A binder for this site has to cover small nonpolar side chains and exposed backbone while accommodating the acidic residues on either side of them. The site spans strands, loops and a helical face of a HicB family protein from Negativicutes, and the sequence used may be a single domain of that protein.

Target: MKEDLQYYMSLPYREVIEADPSGGFVGHIAELPGCITQAETKTALLDLLDDAKEEWLAAALEDGVAIPEPARAEDYSGRFNLRLPKSLHKDLALTAKMEGVSLNQLAMCLIAGGLKASAAKQ

Starting design, a helical minibinder of 68 residues: SKEYVAKLSPEERRIFLAEAEKMGRELFAIYQQSSEEAIGQALLSLKKELSPHLFRYVLMVYVRLLSQ

Predicted structure:
């Protein structure tokens, strides 16, 4: 069954906004190549970016081009392999023991905290 | 927009589609070779200047090229 424009407009596409060095703002949709706009203010940019997204998707649907969808949590297993320097592994294991948690629990907390701090800097 | 194009005479349709192809390829070249500000400005300018049907077809060409 073909998905329609309303389906794609409801998906959590990632909007990326940056101040332009020459003044104003530029924005794009991360998952939609070339879905780009610019404006003098962030408020105007958000409106134009929503319009650009709608236009990109409508054009893709009309031409029958495959439309990328945003990544979803269910697309990930939650498992990966990590190699650590021996000294960092030791520090992590000892810290986990002192705090009364597993190594995995401490690592997960530190990764989540690090990702939150990185997102806040954007 | 396909409905609009289907109602054109064969010669009008040929001219319309050729112009859409030309402008869509020019947009794609700007995307490949210029800043995000440049392509953003080009898209906004074309939207302002072209009829909605022609702009849609230009965008269809552009999006198709982006997907290859």
């Amino acid at each position: 069954m073909k998905e329609d424009l309303q389906y794609y407009m409801s998906l959590p596409y990632r909007e990326v906004i940056e101040a332009d060095p020459s003044g104003g703002f530029v924005g794009h949709i991360a998952e939609l190549p070339g879905c780009i706009t610019q404006a003098e203010t962030k408020t105007a940019l958000l409106d134009l970016l929503d319009d650009a997204k709608e236009e990109w998707l409508a054009a893709a649907l009309e031409d029958g081009v495959a439309i990328p969808e945003p990544a979803r949590a269910e697309d990930y297993s939650g498992r990966f392999n990590l190699r650590l320097p021996k000294s960092l592994h030791k520090d992590l294991a000892l810290t986990a023991k002192m705090e009364g948690v597993s190594l995995n629990q401490l690592a997960m907390c530190l990764i989540a905290g690090g990702l939150k701090a990185s997102a806040a800097k954007q | 927009s396909k409905e609009y194009v289907a109602k054109l005479s064969p010669e009008e349709r040929r001219i319309f589609l050729a112009e859409a192809e030309k402008m869509g390829r020019e947009l794609f070249a700007i995307y490949q070779q210029s800043s995000e500000e440049a392509i953003g400005q080009a898209l906004l300018s074309l939207k302002k200047e072209l009829s909605p049907h022609l702009f849609r077809y230009v965008l269809m060409v552009y999006v198709r090229l982006l997907s290859q």

All structures and binding effects described here come from computation, not from experiment. Each trial mutates the incumbent, meaning the best binder so far, and is compared with it. Mutations are carried forward only when they improve the prediction.

## Trial 1: Positions 36 and 64

Glu36 to Phe with Arg64 to Thr is predicted to weaken binding. Glu36 hydrogen-bonds to target His28, although it lies near the like-charged target Glu18. Phe gives up that bond for contact with target Val26, His28 and Ile36. Thr64 gains a hydrogen bond to target Asp63, which Arg only grazes. Elsewhere, binder Lys47 gains a salt bridge to target Asp51, and binder Leu59 loses contact with target Ala59. The net cost cannot be assigned to either mutation.

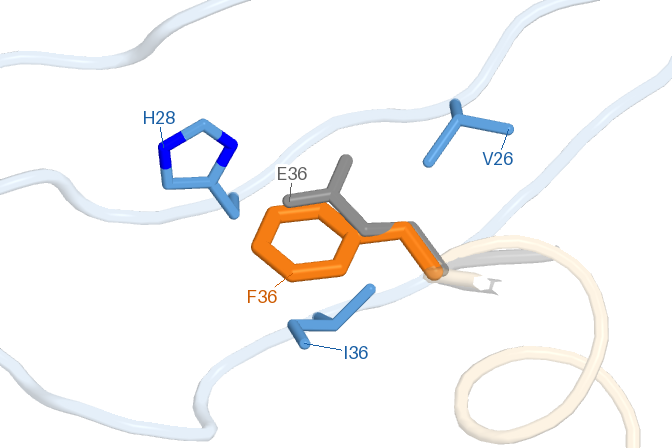
Glu36 to Phe, with the old side chain in gray, the new one in orange and target Val26, His28 and Ile36 in blue. Throughout, dashed lines are the polar contacts of just the one model drawn; the text follows the consensus of the predictions, so the two can differ.

## Trial 2: Position 39

With Ile39 to Trp, the design is far less likely to bind, by the model. Ile39, on helix 3, rests against Ile36 in a target strand, whereas the variant cannot be placed reliably on the target. The indole is probably too bulky for this nonpolar contact.

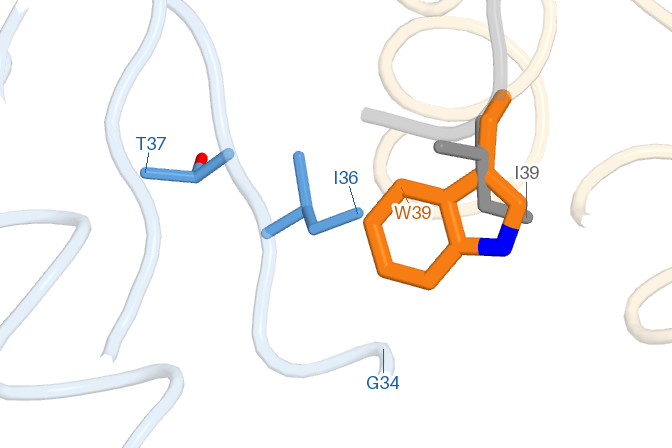
Ile39 to Trp, overlaid on the incumbent's pose near target Gly34, Ile36 and Thr37.

## Trial 3: Positions 36 and 44

Glu36 to Asp with Leu44 to Thr gives a much poorer predicted binder, with no dependable bound structure. Both mutations shorten side chains on helix 3. Asp may fall short of the hydrogen bond to target His28, and Thr may cover target Gln38 less well than Leu does. Both are also poorer helix formers.

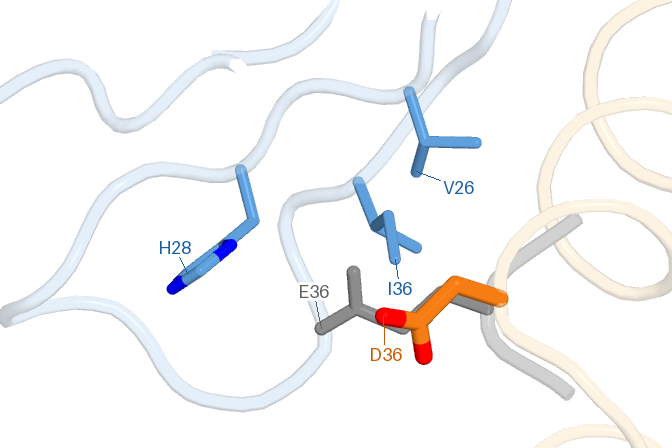
Glu36 to Asp beside target Val26, His28 and Ile36.

## Trial 4: Position 62

Tyr62 to Phe is predicted to weaken binding greatly. Tyr62, on helix 4, lies against target Gly34 and hydrogen-bonds to its backbone. Phe lacks only the hydroxyl, yet the binding mode becomes uncertain, which suggests that this bond anchors the binder to the target loop.

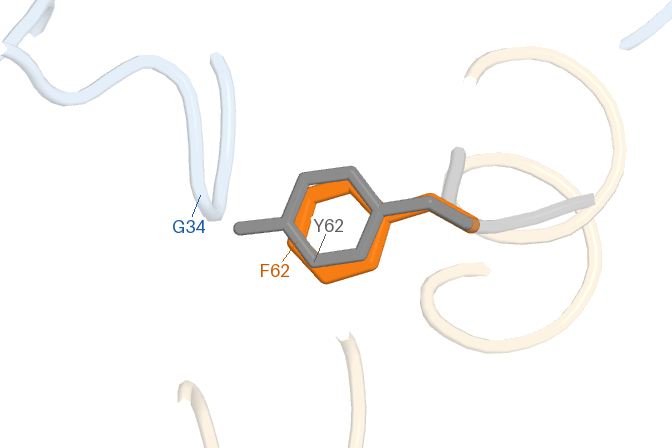
Tyr62 to Phe, overlaid on the incumbent's pose at target Gly34.

## Trial 5: Position 44

Leu44 to Ile leaves predicted affinity about the same, so Leu stays. Either isomer sits against target Gln38. The contact appears to accept a nonpolar side chain of this size wherever it branches.

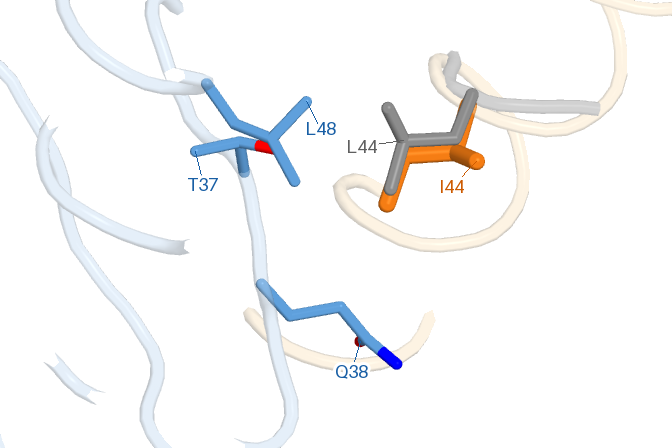
Leu44 to Ile with target Thr37, Gln38 and Leu48.

## Trial 6: Positions 31 and 55

Predicted affinity is far lower after Tyr31 to Glu and Phe55 to Asp. Tyr31, on helix 2, covers target Gly34 and Ile36, while binder Phe55 only brushes target Glu55. No credible complex emerges for the variant. Swapping two rings for carboxylates removes nonpolar surface and adds negative charge near an acidic target, and either effect could be responsible.

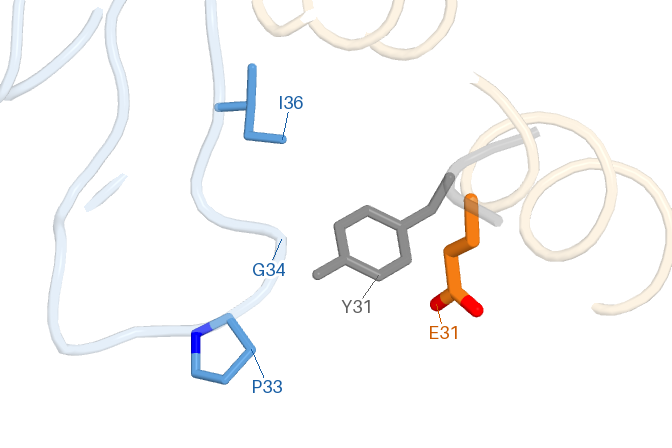
Tyr31 to Glu, superposed on the incumbent's pose near target Pro33, Gly34 and Ile36.

## Trial 7: Position 56

The Arg56 to His variant is predicted to bind much more weakly. Arg56, on helix 4, runs along target Ala58 and Ala59 and forms a salt bridge with target Glu62. His is shorter and mostly neutral, so it probably cannot replace that bridge, and the model finds no convincing placement for the binder.

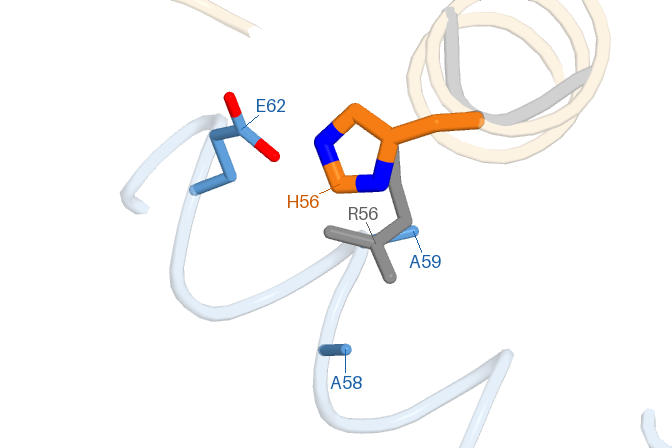
Arg56 to His, overlaid on the incumbent's pose by target Ala58, Ala59 and Glu62.

## Trial 8: Position 66

Leu66 to Val is predicted to strengthen binding greatly, and this variant becomes the incumbent. Near the end of helix 4, both side chains touch target Pro33 and Gly34, so the contacts alone do not explain the gain. The more compact Val may let the helix sit more comfortably against the loop.

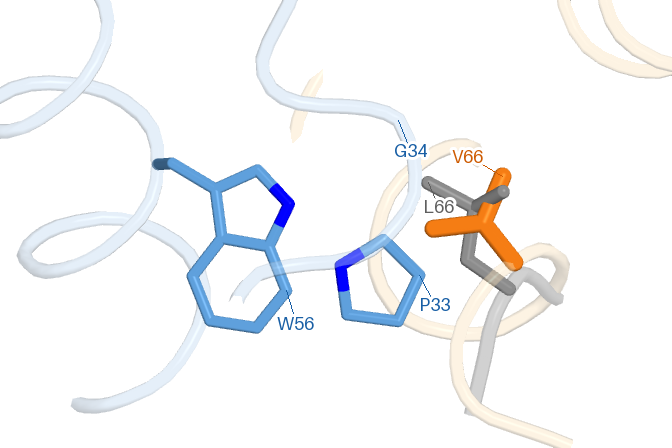
Leu66 to Val with target Pro33, Gly34 and Trp56.

## Trial 9: Positions 1 and 60

Ser1 to Thr with Met60 to Val makes a poorer predicted binder than the Val66 incumbent. The backbone of Ser1 hydrogen-bonds to target Glu62, which Thr1 scarcely reaches. Val60 keeps Met's contacts with target Ala59, Glu62 and Asp63, and binder Val63 gains one with target Ala59. The loss could stem from the missing bond or from the shorter side chain at 60.

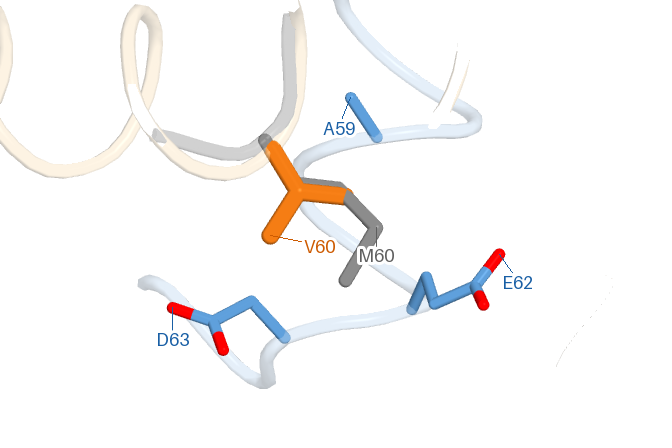
Met60 to Val against target Ala59, Glu62 and Asp63.

## Trial 10: Position 39

Ile39 to Val is predicted to leave binding essentially unchanged, and the incumbent keeps Ile. Val still reaches target Ile36, so the extra carbon of Ile seems dispensable. Taken with the Trp result, this suggests a position that tolerates slight trimming but has little room for a large ring.

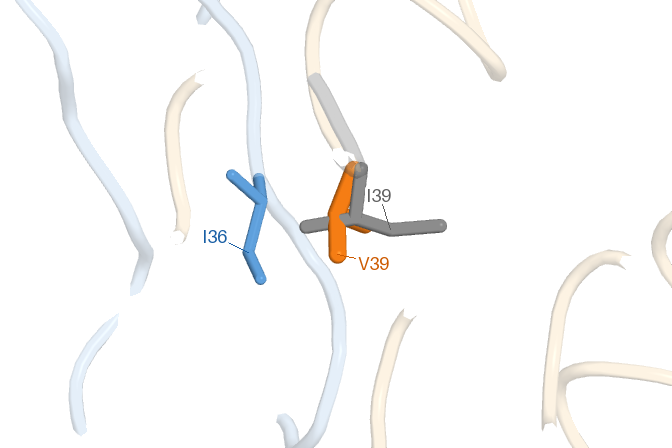
Ile39 to Val next to target Ile36.

## Trial 11: Positions 36 and 63

Glu36 to Asp with Val63 to Trp is predicted to weaken binding severely, leaving no well-defined complex. Val63 nestles against target Trp56 and Ala60, where an indole may not fit. Asp36 again risks the hydrogen bond to target His28, along with contact with target Val26 and Ile36. Because Asp comes with a second mutation both times, its own effect is unknown.

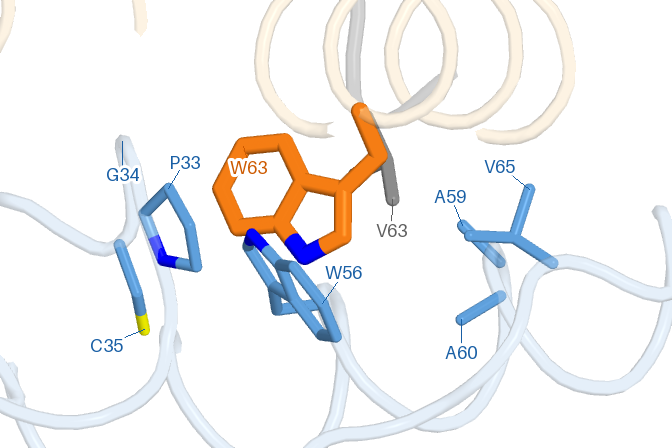
Val63 to Trp, superposed on the incumbent's pose among target residues including Pro33, Gly34, Trp56 and Ala60.

## Trial 12: Position 31

By the model, Tyr31 to Gln makes the design far less likely to bind. The ring that covers target Gly34 and Ile36 is gone, and the binder's position is unresolved. Since Gln is neutral, added charge is not needed for a large loss here. Losing the broad aromatic surface would account for both this result and the one with Glu31.

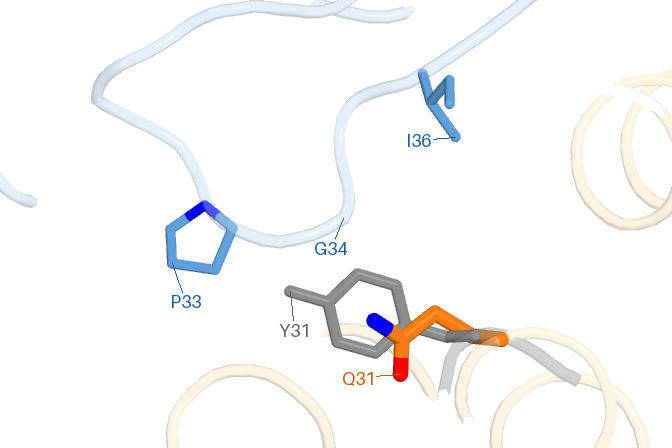
Tyr31 to Gln near target Pro33, Gly34 and Ile36.

## Trial 13: Position 47

Lys47 to Tyr lowers predicted affinity sharply. Lys47 extends from helix 3 to lie along target Glu55 and form a salt bridge with it. The variant has no trustworthy bound structure, plausibly because a rigid, neutral ring cannot pair with the carboxylate as a flexible cation does.

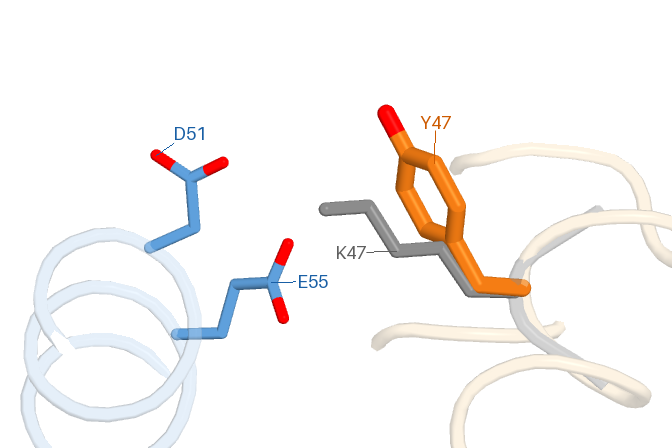
Lys47 to Tyr, overlaid on the incumbent's pose by target Asp51 and Glu55.

## Trial 14: Positions 39 and 67

With Ile39 to Phe and Ser67 to Asp, the design is predicted to bind far more weakly, and its orientation is uncertain. Phe may crowd the contact with target Ile36, as suspected for Trp39. Ser67 only skims target Trp56 and Val65, but Asp would put a charge beside these nonpolar residues, so either mutation could contribute.

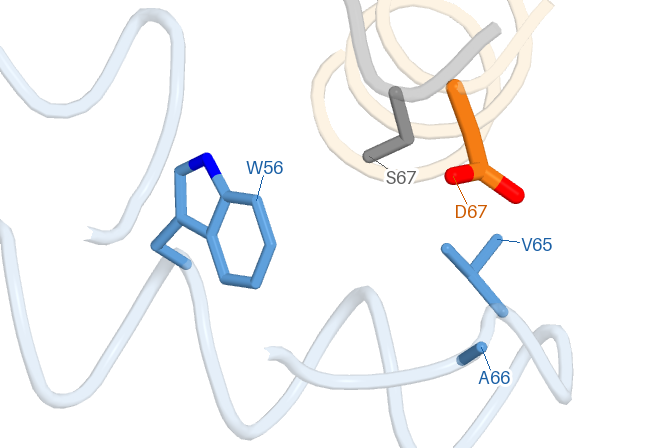
Ser67 to Asp, superposed on the incumbent's pose near target Trp56, Val65 and Ala66.

## Trial 15: Positions 2 and 67

Lys2 to Asn with Ser67 to Val yields a far poorer predicted binder that cannot be positioned reliably. Lys2, on helix 1, lies against target Glu62 and hydrogen-bonds to it, both through its own backbone and to the target's. Asn may be too short to keep this arrangement. Val67 adds bulk near target Trp56 and Val65, and its share of the loss is unknown.

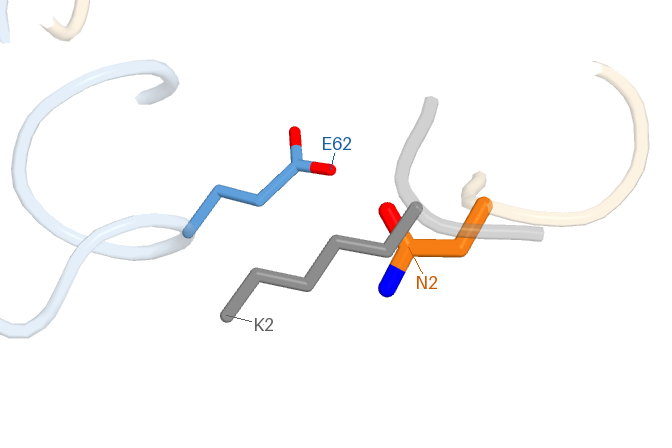
Lys2 to Asn, overlaid on the incumbent's pose at target Glu62.

## Trial 16: Positions 56 and 59

Arg56 to Glu and Leu59 to Met together are predicted to weaken binding greatly, with no clear binding mode remaining. Glu puts a like charge where Arg pairs with target Glu62, a likely problem given that His56 alone also fares badly. Whether Met can replace Leu against target Glu55 and Ala59 remains open.

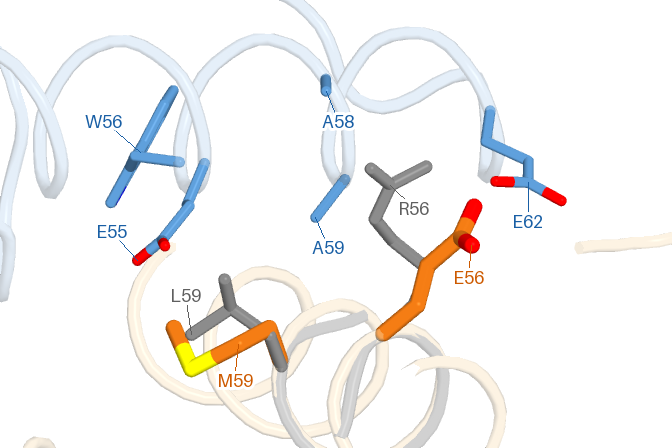
Arg56 to Glu and Leu59 to Met, superposed on the incumbent's pose along target Glu55, Trp56, Ala58, Ala59 and Glu62.

## Trial 17: Position 41

Predicted affinity is much lower with Gln41 to Glu. Gln41, on helix 3, rests against target Gln38. Glu has nearly the same shape, yet the model no longer settles on a complex. Charge is the likely cause, since a carboxylate is costly to shield from water and the target surface is already acidic.

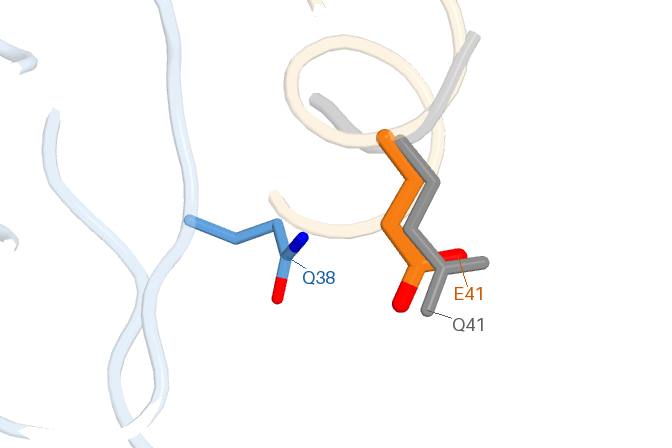
Gln41 to Glu, overlaid on the incumbent's pose beside target Gln38.

## Trial 18: Positions 60 and 66

Met60 to Tyr with Val66 to Trp leaves the design much less likely to bind, by the model, and without a reliable placement. Flexible Met60 lies across target Ala59, Glu62 and Asp63, while Val66 meets target Pro33 and Gly34. A large ring at either position could push helix 4 away, which at 66 would agree with the advantage of Val over Leu.

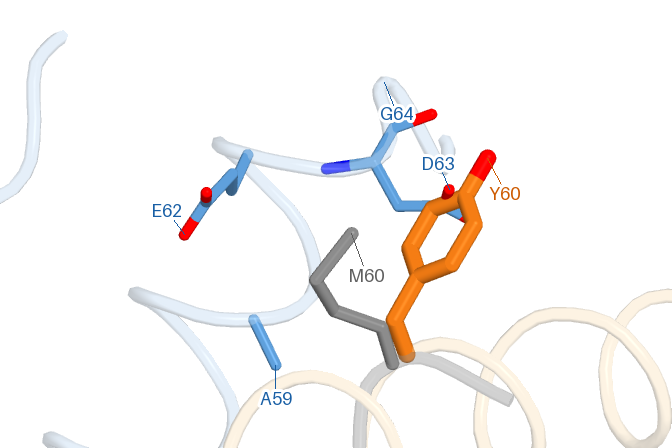
Met60 to Tyr, superposed on the incumbent's pose near target Ala59, Glu62, Asp63 and Gly64.

## Trial 19: Positions 36 and 37

The variant with Glu36 to Tyr and Glu37 to Lys is predicted to bind more tightly and becomes the incumbent. Tyr36 loses the hydrogen bond to target His28, but lies against target Val26, His28 and Ile36 and removes a negative charge near target Glu18.

Glu37 sits against the like-charged target Asp20, and Lys turns that contact into a salt bridge. It also keeps a hydrogen bond to target Ser22, adds one to the backbone of target Gly23 and touches target Val26. Better charge matching is a plausible explanation, although neither mutation is tested alone.

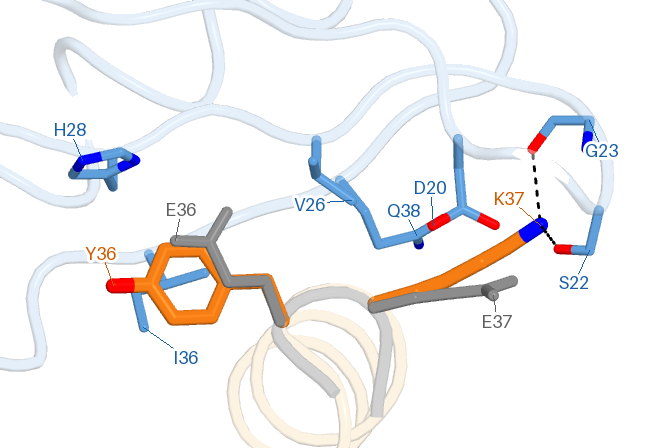
Glu36 to Tyr and Glu37 to Lys with target Asp20, Ser22, Gly23, Val26, His28 and Ile36.

## What this target wants from a binder

The best design overall carries Leu66 to Val, Glu36 to Tyr and Glu37 to Lys, and is a far better predicted binder than the start, with a confidently modelled interface.

Final design: SKEYVAKLSPEERRIFLAEAEKMGRELFAIYQQSSYKAIGQALLSLKKELSPHLFRYVLMVYVRLVSQ

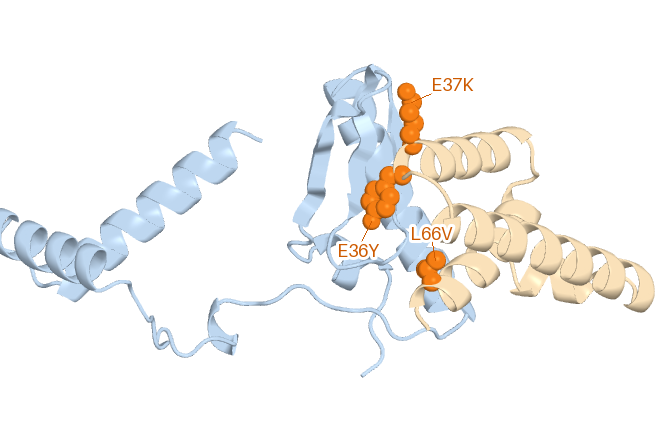
The final complex, with the target in pale blue, the binder in pale orange and the side chains that differ from the start as orange spheres.

Around target Pro33, Gly34 and Ile36, the predictions favor a close fit from four binder positions: a Tyr ring at 31, Ile or Val at 39, a Tyr at 62 whose hydroxyl reaches the target backbone, and a compact Val at 66. Binder Leu59, Met60 and Val63 cover the alanine-rich target helix, and either Leu or Ile at 44 suits target Gln38.

Toward the acidic residues, the predictions favor long, positively charged side chains. Binder Lys37 pairs with target Asp20, Lys47 with target Asp51 and Glu55, Arg56 with target Glu62, and Arg64 with target Asp63. Binder Ser1 and Lys2 add hydrogen bonds to target Glu62, while binder Tyr36, favored together with Lys37, covers the target strands.

The clearest things to avoid, judging by predictions for single mutations, are removing the hydroxyl at 62 or the ring at 31, losing the cation at 47 or 56, adding an acid at 41 and placing Trp at 39. Large aromatics at 60, 63 and 66 and further acidic residues also look unfavorable, though that evidence comes only from paired mutations.